A lysine on one of the target's helices was the most distinctive residue of the site, offering a charged tip on a long hydrocarbon stem. The target was a PIN domain-containing protein from Clostridia, and the design was a 73-residue helical minibinder. All structures and outcomes described here were computed, not measured.

Target sequence: MGVKEYLLDSNIIIKLWKSHPDILDKIDATTGIDYKISKDIAGELSVKEYKDLNGVAVLSDKFLKLINHIIEIDNNISEEELESMAIVKREQRKNIYYISENKLSANDFKLIALCKRFNNYTLVTEDKKIYNSGLLILGESRVLNLKEFLAEINEILGKDE

Starting design: GMTKEEKIEQLKKQMKDDVMFIQNSLKLFILYDPDKKISEEEKKYFVKIFKNDMKYYSKEYKKHKKELMEVLK

In silico complex, binder last:
């Protein structure tokens, strides 16, 4: 039985910290599921979670917990990987990706590509363009918004009680 | 011995260093994009080094933060 992995974008992480502060710790404590963030997201949050409080350098405890959840090797999309996603069209000059009518930055598209690379990943996002593009590339069972994610996690946690 | 004020400043400097080392180790880990020529074993070795460094300095950070909070009581 493999581990189901939830790939969380930075907006999802921030919303969970605010509205459901215990849920990431509960996932950590649950056998059979885990969560991941990309290296790009870890870099972004490392800047946001640093503070200088009256001469004291502080890096938040909640960010420090994320370090163990960073994807270890998340190399950029290879040409072979891009070719395997025939629906995806890349604008050569600007590194922009088109999936049907959705226009994605390289960073946003990389989230979908990582879930394509790692078939046990489920993408969690509130961005409509990423969500809709993910549905087309990964399929309906592999993309969740925050509400769907919380419903699925609460069901799993309820069974383990 | 060291005055209370001197100890506080030492701990602030230690925490600053701890955070700097965490952030630098993280930056190296994020930038690590190994060539196809690098074996999977060698890739795992470097990832382990970066993660061990981040874990070590995270422990040092938490230790120094706790000590600073105790001195500030």
């Amino acid at each position: 039985m493999g581990v189901k992995e939830y790939l969380l974008d930075s907006n999802i992480i921030i919303k969970l910290w605010k509205s459901h502060p215990d849920i990431l710790d509960k996932i950590d404590a649950t056998t059979g599921i885990d969560y991941k963030i990309s290296k790009d997201i870890a870099g972004e949050l490392s800047v946001k979670e640093y503070k200088d409080l009256n001469g004291v350098a502080v890096l938040s405890d909640k960010f420090l917990k994320l370090i163990n959840h960073i994807i270890e090797i998340d190399n950029n999309i290879s040409e072979e990987e891009l070719e395997s996603m025939a629906i995806v069209k890349r604008e050569q000059r600007k590194n922009i990706y088109y999936i049907s009518e959705n226009k994605l930055s390289a960073n946003d598209f990389k989230l979908i590509a990582l879930c394509k690379r790692f078939n046990n990943y489920t993408l969690v996002t509130e961005d409509k363009k990423i969500y809709n593009s993910g549905l087309l590339i990964l399929g309906e069972s592999r993309v969740l918004n925050l509400k769907e994610f919380l419903a699925e996690i609460n069901e799993i946690l309820g069974k383990d009680e | 011995g060291m005055t209370k004020e001197e100890k506080i400043e030492q701990l602030k400097k230690q925490m600053k260093d701890d955070v700097m080392f965490i952030q630098n180790s993280l930056k190296l880990f994020i930038l690590y994009d190994p060539d196809k020529k690098i074996s999977e074993e060698e890739k795992k070795y470097f990832v382990k080094i970066f993660k061990n460094d981040m874990k070590y300095y995270s422990k040092e950070y938490k230790k120094h933060k706790k000590e600073l909070m105790e001195v500030l009581k």

## Trial 1: F29A/I30W

Under F29A/I30W, predicted affinity held about steady, and the starting design remained the current lead. Both first-helix positions left target K39, and position 29 also left target I70 and E72. The binder shifted, and a new hydrogen bond from its Q23 to the backbone of target S46 may have compensated.

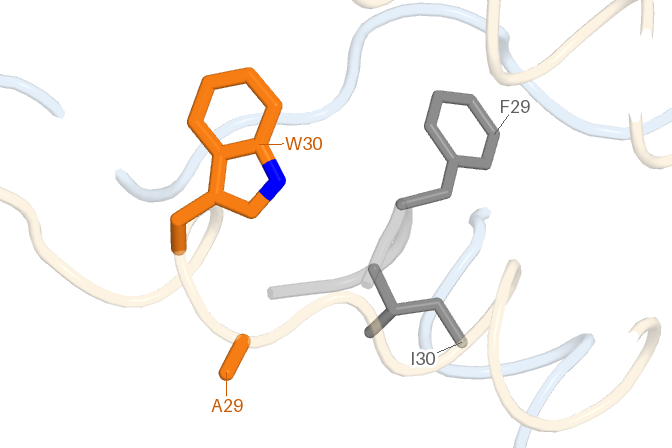
F29A/I30W, with the old binder overlaid on the new pose, old side chains gray and new ones orange; target residues, blue elsewhere, were too distant to draw. Dashes in these pictures mark polar contacts in a single prediction; the text follows the consensus of the predictions, so the two can differ.

## Trial 2: F29Y/I30L

There was reason to expect that F29Y/I30L made binding weaker, and it was dropped. The tyrosine kept the phenylalanine's contacts and added hydrogen bonds to the target backbone at I71 and E72, while the leucine still met target K39. These contacts did not explain the decline.

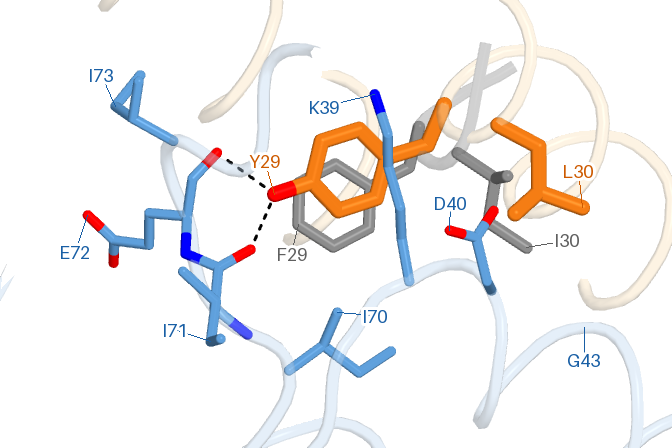
F29Y/I30L beside target K39, I70, I71 and E72.

## Trial 3: M15V/K16V

Modelled affinity after M15V/K16V was greatly reduced, and the pair was discarded. On the first helix, binder M15 had rested against target V56, which the valine only grazed; position 16 stayed marginal. Binder L68 also lost V56. Shorter reach and valine's poor helix propensity may both have contributed.

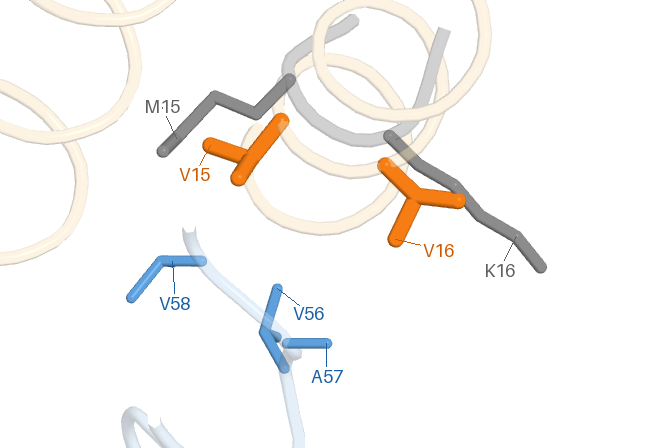
M15V/K16V beside target V56, A57 and V58.

## Trial 4: Y61F/K65D

Here Y61F/K65D lowered predicted binding sharply and was rejected. The second-helix ring still lay against target V58 and L64 but, lacking its hydroxyl, lost the hydrogen bond to the backbone of target L59. Position 65, which had brushed target D61, became acidic and disengaged. The missing bond, charge repulsion or both could have been responsible.

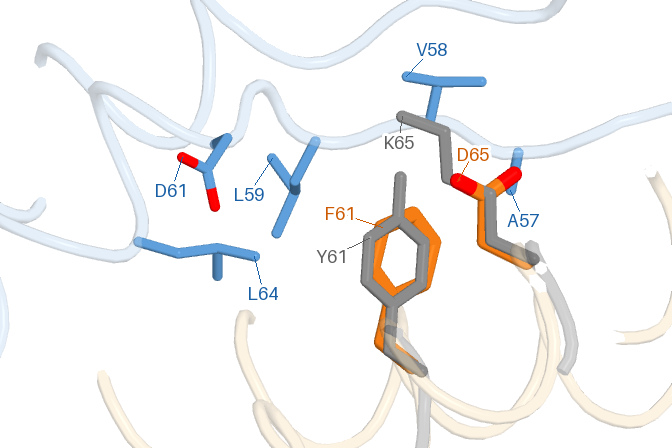
Y61F/K65D beside target V58, L59, D61 and L64.

## Trial 5: K51Y/V71A

K51Y/V71A in the binder was expected to raise affinity, and this design became the current lead. On the second helix, a salt bridge to target E72 gave way to aromatic packing across target I70, I71 and E72, plausibly a better match for that partly nonpolar loop. Binder position 71 had no stable contact in either form. The pose also moved, bringing binder L26 against target K39 and G43.

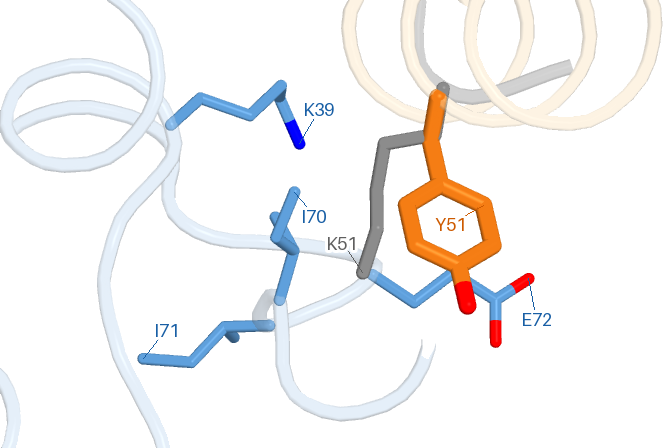
K51Y beside target I70, I71 and E72, with the old binder overlaid on the new pose.

## Trial 6: F29M/D33G

F29M/D33G appeared to have little effect on computed binding and was not retained. Binder position 29 moved from target D40 to K39, whose stem could suit a flexible methionine, but binder L26 lost that lysine. Position 33 made no lasting contact before or after.

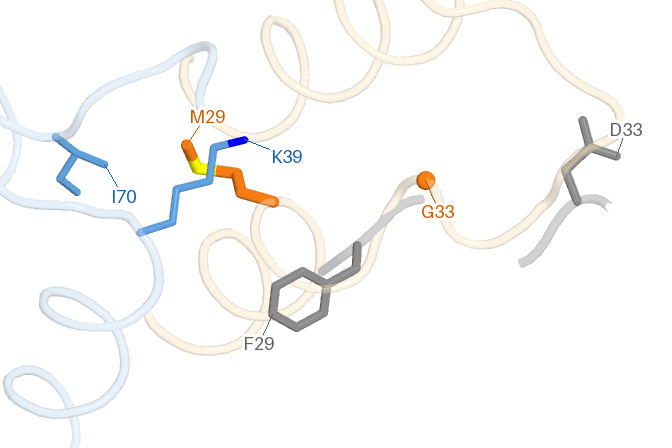
F29M/D33G near target K39 and I70, with the old binder overlaid.

## Trial 7: E67Q/L72K

Under E67Q/L72K, predicted affinity stayed level, and the current lead stood. Both positions lay near the binder's C-terminus without steady target contacts, and the new lysine merely skimmed target V56, probably too peripherally to matter.

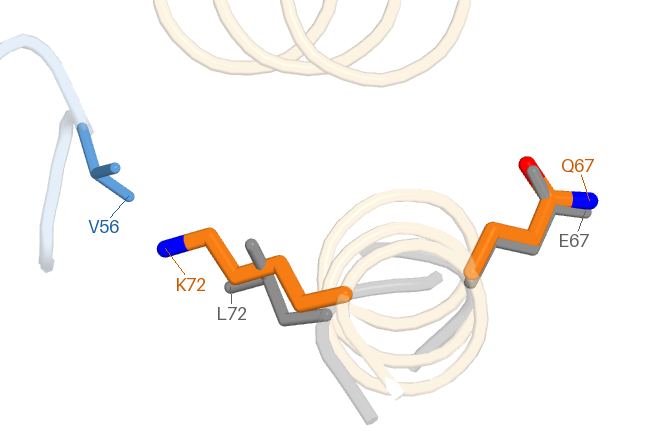
E67Q/L72K with target V56.

## Trial 8: P34A/K65R

There was reason to expect that P34A/K65R made binding neither stronger nor weaker, and it was set aside. Arginine preserved the lysine's salt bridge to target D61. Binder position 34, ending the first helix, stayed off the target, although its neighbour D33 reached target N75 and N76.

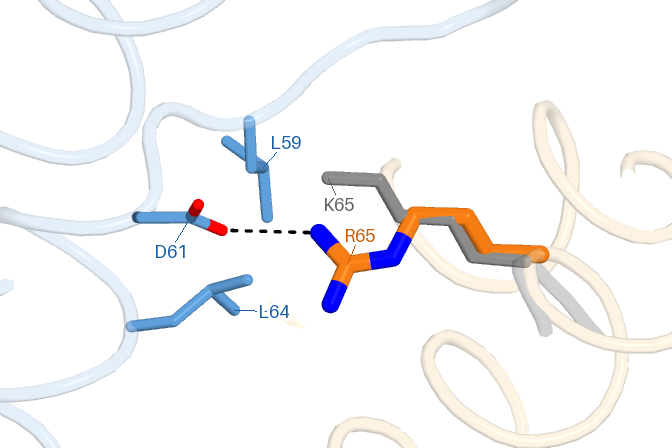
K65R beside target L59, D61 and L64.

## Trial 9: P34A/K36D

Computed affinity after P34A/K36D was reduced, and neither substitution was kept. The alanine gained only a glancing contact with target N76, and loop position 36 remained unengaged. Binder K44 and V47 lost target I73, suggesting an indirect cost, perhaps from reversing the loop's charge.

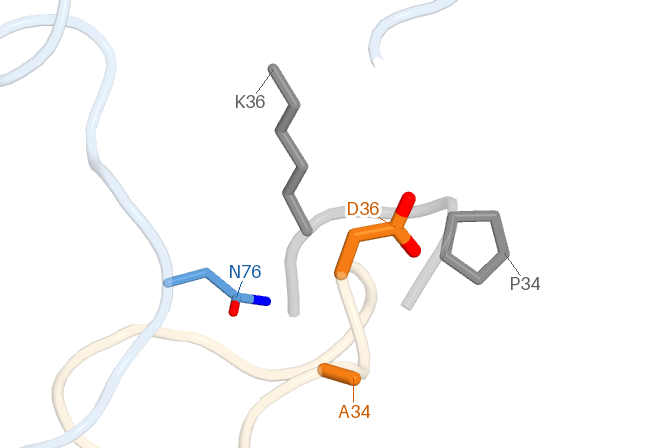
P34A/K36D near target N76, with the old binder overlaid.

## Trial 10: I22V/K62D

Here I22V/K62D lowered modelled binding greatly and was discarded. Binder position 22 exchanged a faint contact with target L59 for packing against L64 and I67, while position 62 left target L64. The pose shifted, detaching the first helix from target V56 and Y50. Aspartate lacks lysine's long stem and may also have been repelled by target D61.

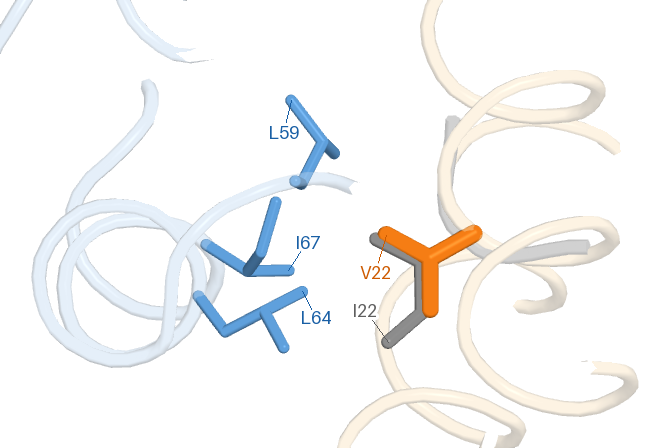
I22V beside target L59, L64 and I67, with the old binder overlaid.

## Trial 11: Y51L/S58M

Y51L/S58M in the binder was expected to leave affinity largely intact, and the current lead was kept. Leucine held target I70 and E72 but not I71, while position 58 switched from target I67 to L64. An aromatic ring at 51 therefore seemed dispensable, at least alongside the new methionine.

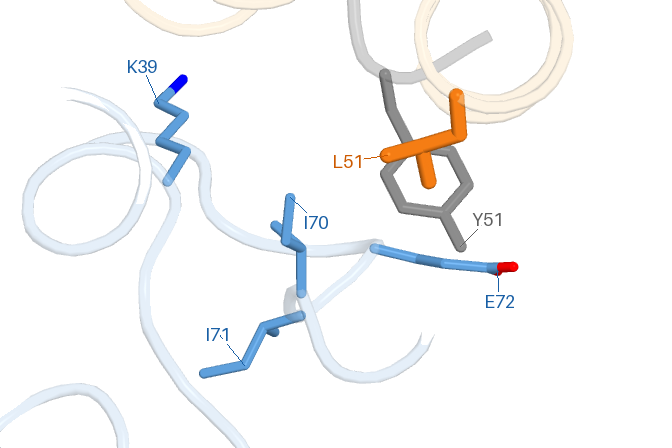
Y51L beside target I70, I71 and E72.

## Trial 12: F29M/P34A

F29M/P34A appeared to improve predicted binding and was carried forward into the current lead. Methionine again traded target D40 for K39, which binder I30 and D33 also joined. The alanine, like the proline, made no stable contact, but may have let the helix end settle. Neither substitution had brought a gain in its earlier pairings, so the benefit may have required both.

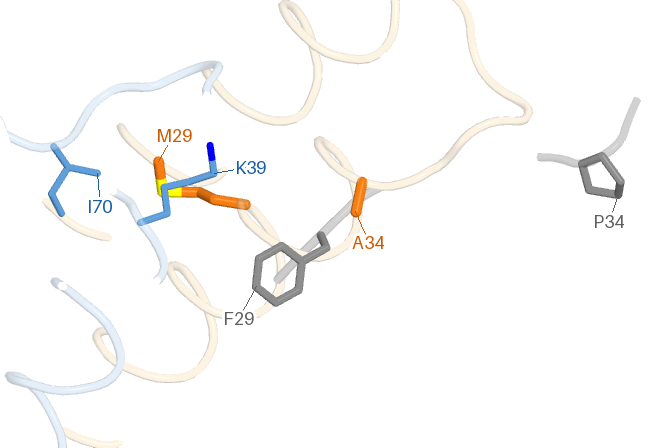
F29M/P34A near target K39 and I70, with the old binder overlaid.

## Trial 13: K16M/L26Q

Under K16M/L26Q, predicted affinity fell steeply, and the pair was rejected. Binder L26 had lain against target K39 and A42; glutamine instead met target G43 and hydrogen-bonded to the K39 backbone. Methionine firmed up a faint contact with target A57. Placing a polar amide in a leucine's seat probably outweighed these gains.

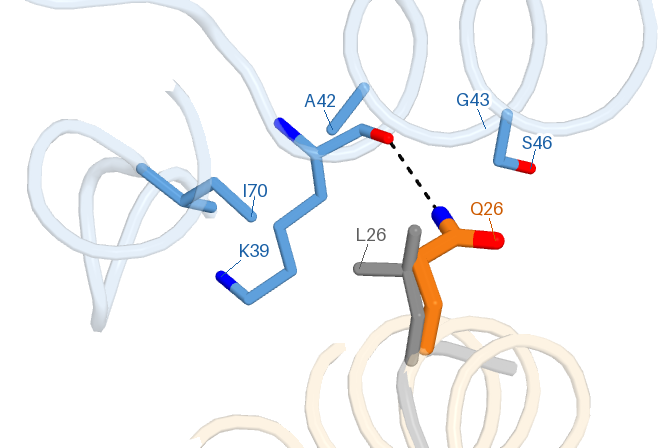
L26Q beside target K39, A42 and G43.

## Trial 14: K12L/M29E

There was reason to expect that K12L/M29E made binding much weaker, and it was dropped. Leucine preserved the contact with target V56, but glutamate scarcely reached target K39, despite its complementary charge. The pose shifted and binder L26 also lost its packing there, suggesting that charge could not replace nonpolar cover.

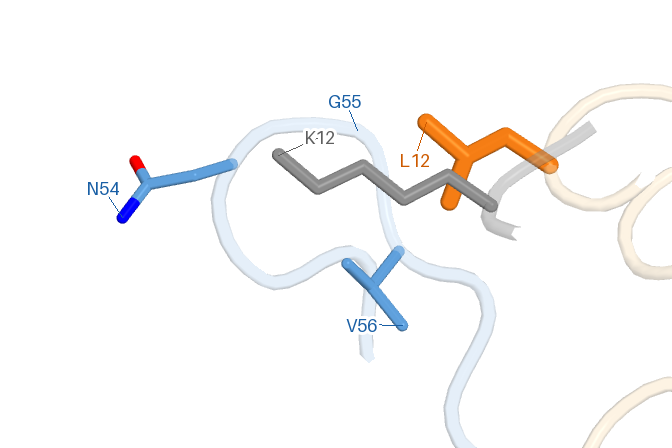
K12L beside target N54, G55 and V56.

## Trial 15: Y51K/M54L

Modelled affinity after Y51K/M54L was reduced, leaving the current lead in place. Lysine restored the salt bridge to target E72 but gave up the tyrosine's packing against target I67 and I70 and its hydrogen bond to the I67 backbone. Leucine kept I67 and lost I70. Uncovering these isoleucines was a likely cost.

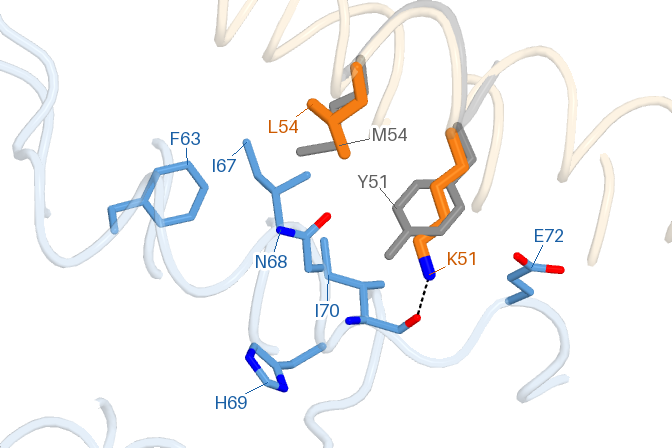
Y51K/M54L beside target I67, I70 and E72.

## Trial 16: M29Y/K65R

Here M29Y/K65R lowered computed binding and was not adopted. Tyrosine stayed against target K39 and added hydrogen bonds to target D40, while arginine maintained the bridge to target D61. Binder I30 and D33, however, lost their packing against K39. Since K65R had been tolerated earlier, the tyrosine was the likelier cause.

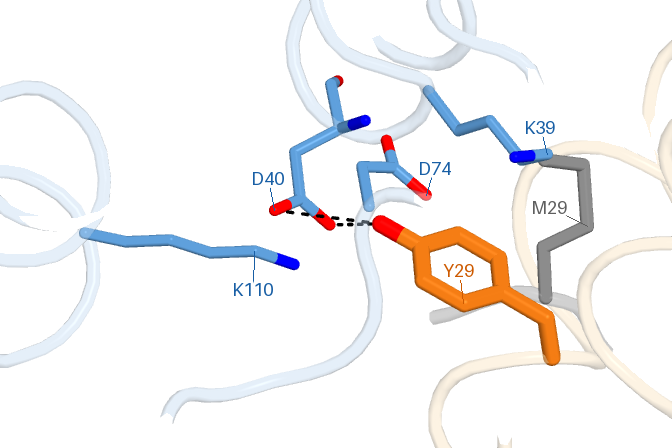
M29Y beside target K39 and D40, with the old binder overlaid.

## Trial 17: V19L/Y51W

V19L/Y51W in the binder was expected to lower affinity severely and was discarded. Position 19 moved from target Y50 to L59. Tryptophan covered target I70 to E72 but lost both the packing and the backbone hydrogen bond at target I67. Either larger side chain may have fitted poorly.

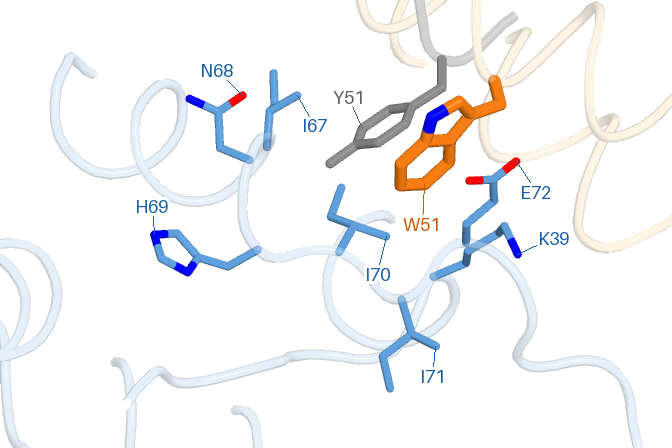
Y51W beside target I67, I70, I71 and E72.

## Trial 18: K12R/L68Y

K12R/L68Y appeared to leave predicted binding about the same and was not kept. Both new side chains still lay against target V56, and arginine also reached target G55. Binder M15 lost V56 without evident penalty, perhaps because these larger residues compensated.

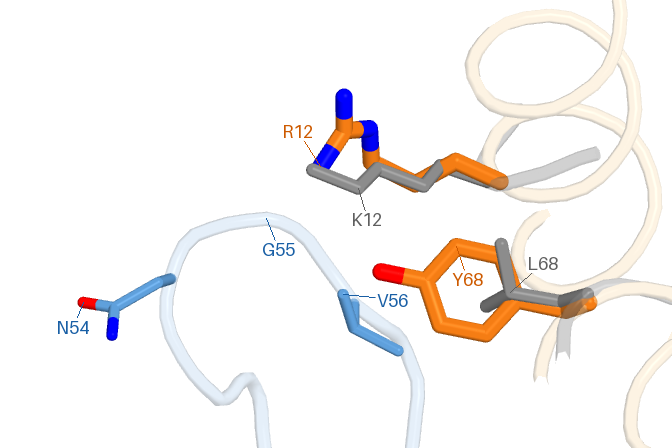
K12R/L68Y beside target N54, G55 and V56.

## The final design

The best design came from trial 12 and carried F29M/P34A/K51Y/V71A. It was predicted to bind far better than the start, with a confidently modelled interface.

Final sequence: GMTKEEKIEQLKKQMKDDVMFIQNSLKLMILYDADKKISEEEKKYFVKIFYNDMKYYSKEYKKHKKELMEALK

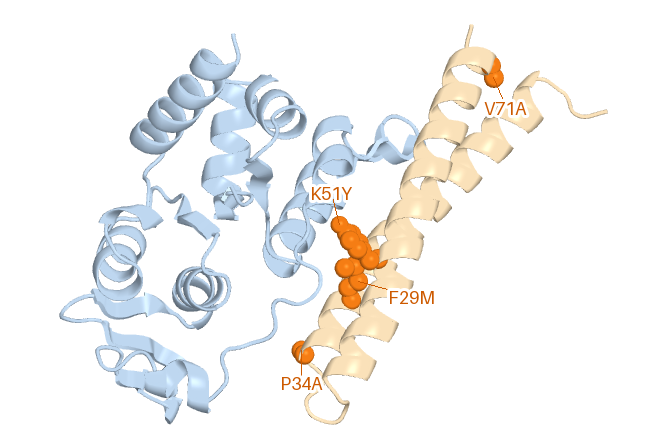
The final complex, with the target pale blue, the binder pale orange and the substituted side chains as orange spheres.

The predictions favored nonpolar cover for target K39 from binder L26, M29 and I30, with D33 supplying a salt bridge and alanine replacing proline at 34. Over target I67 and I70, they favored binder M54 and an uncharged side chain at 51, tyrosine or possibly leucine. Further along, binder M15, V19 and I22 met target V56, Y50 and L59 respectively, binder Y61 hydrogen-bonded to the target backbone, and basic residues at 62 and 65 suited target L64 and D61.

Because substitutions came in pairs, individual liabilities remained inferences. The predictions disfavored designs with glutamine at 26, tyrosine or glutamate at 29, lysine or tryptophan at 51, phenylalanine at 61, valines at 15 and 16, or aspartate at 36, 62 or 65. Overall, they favored well-fitted nonpolar packing over added polar contacts that displaced it.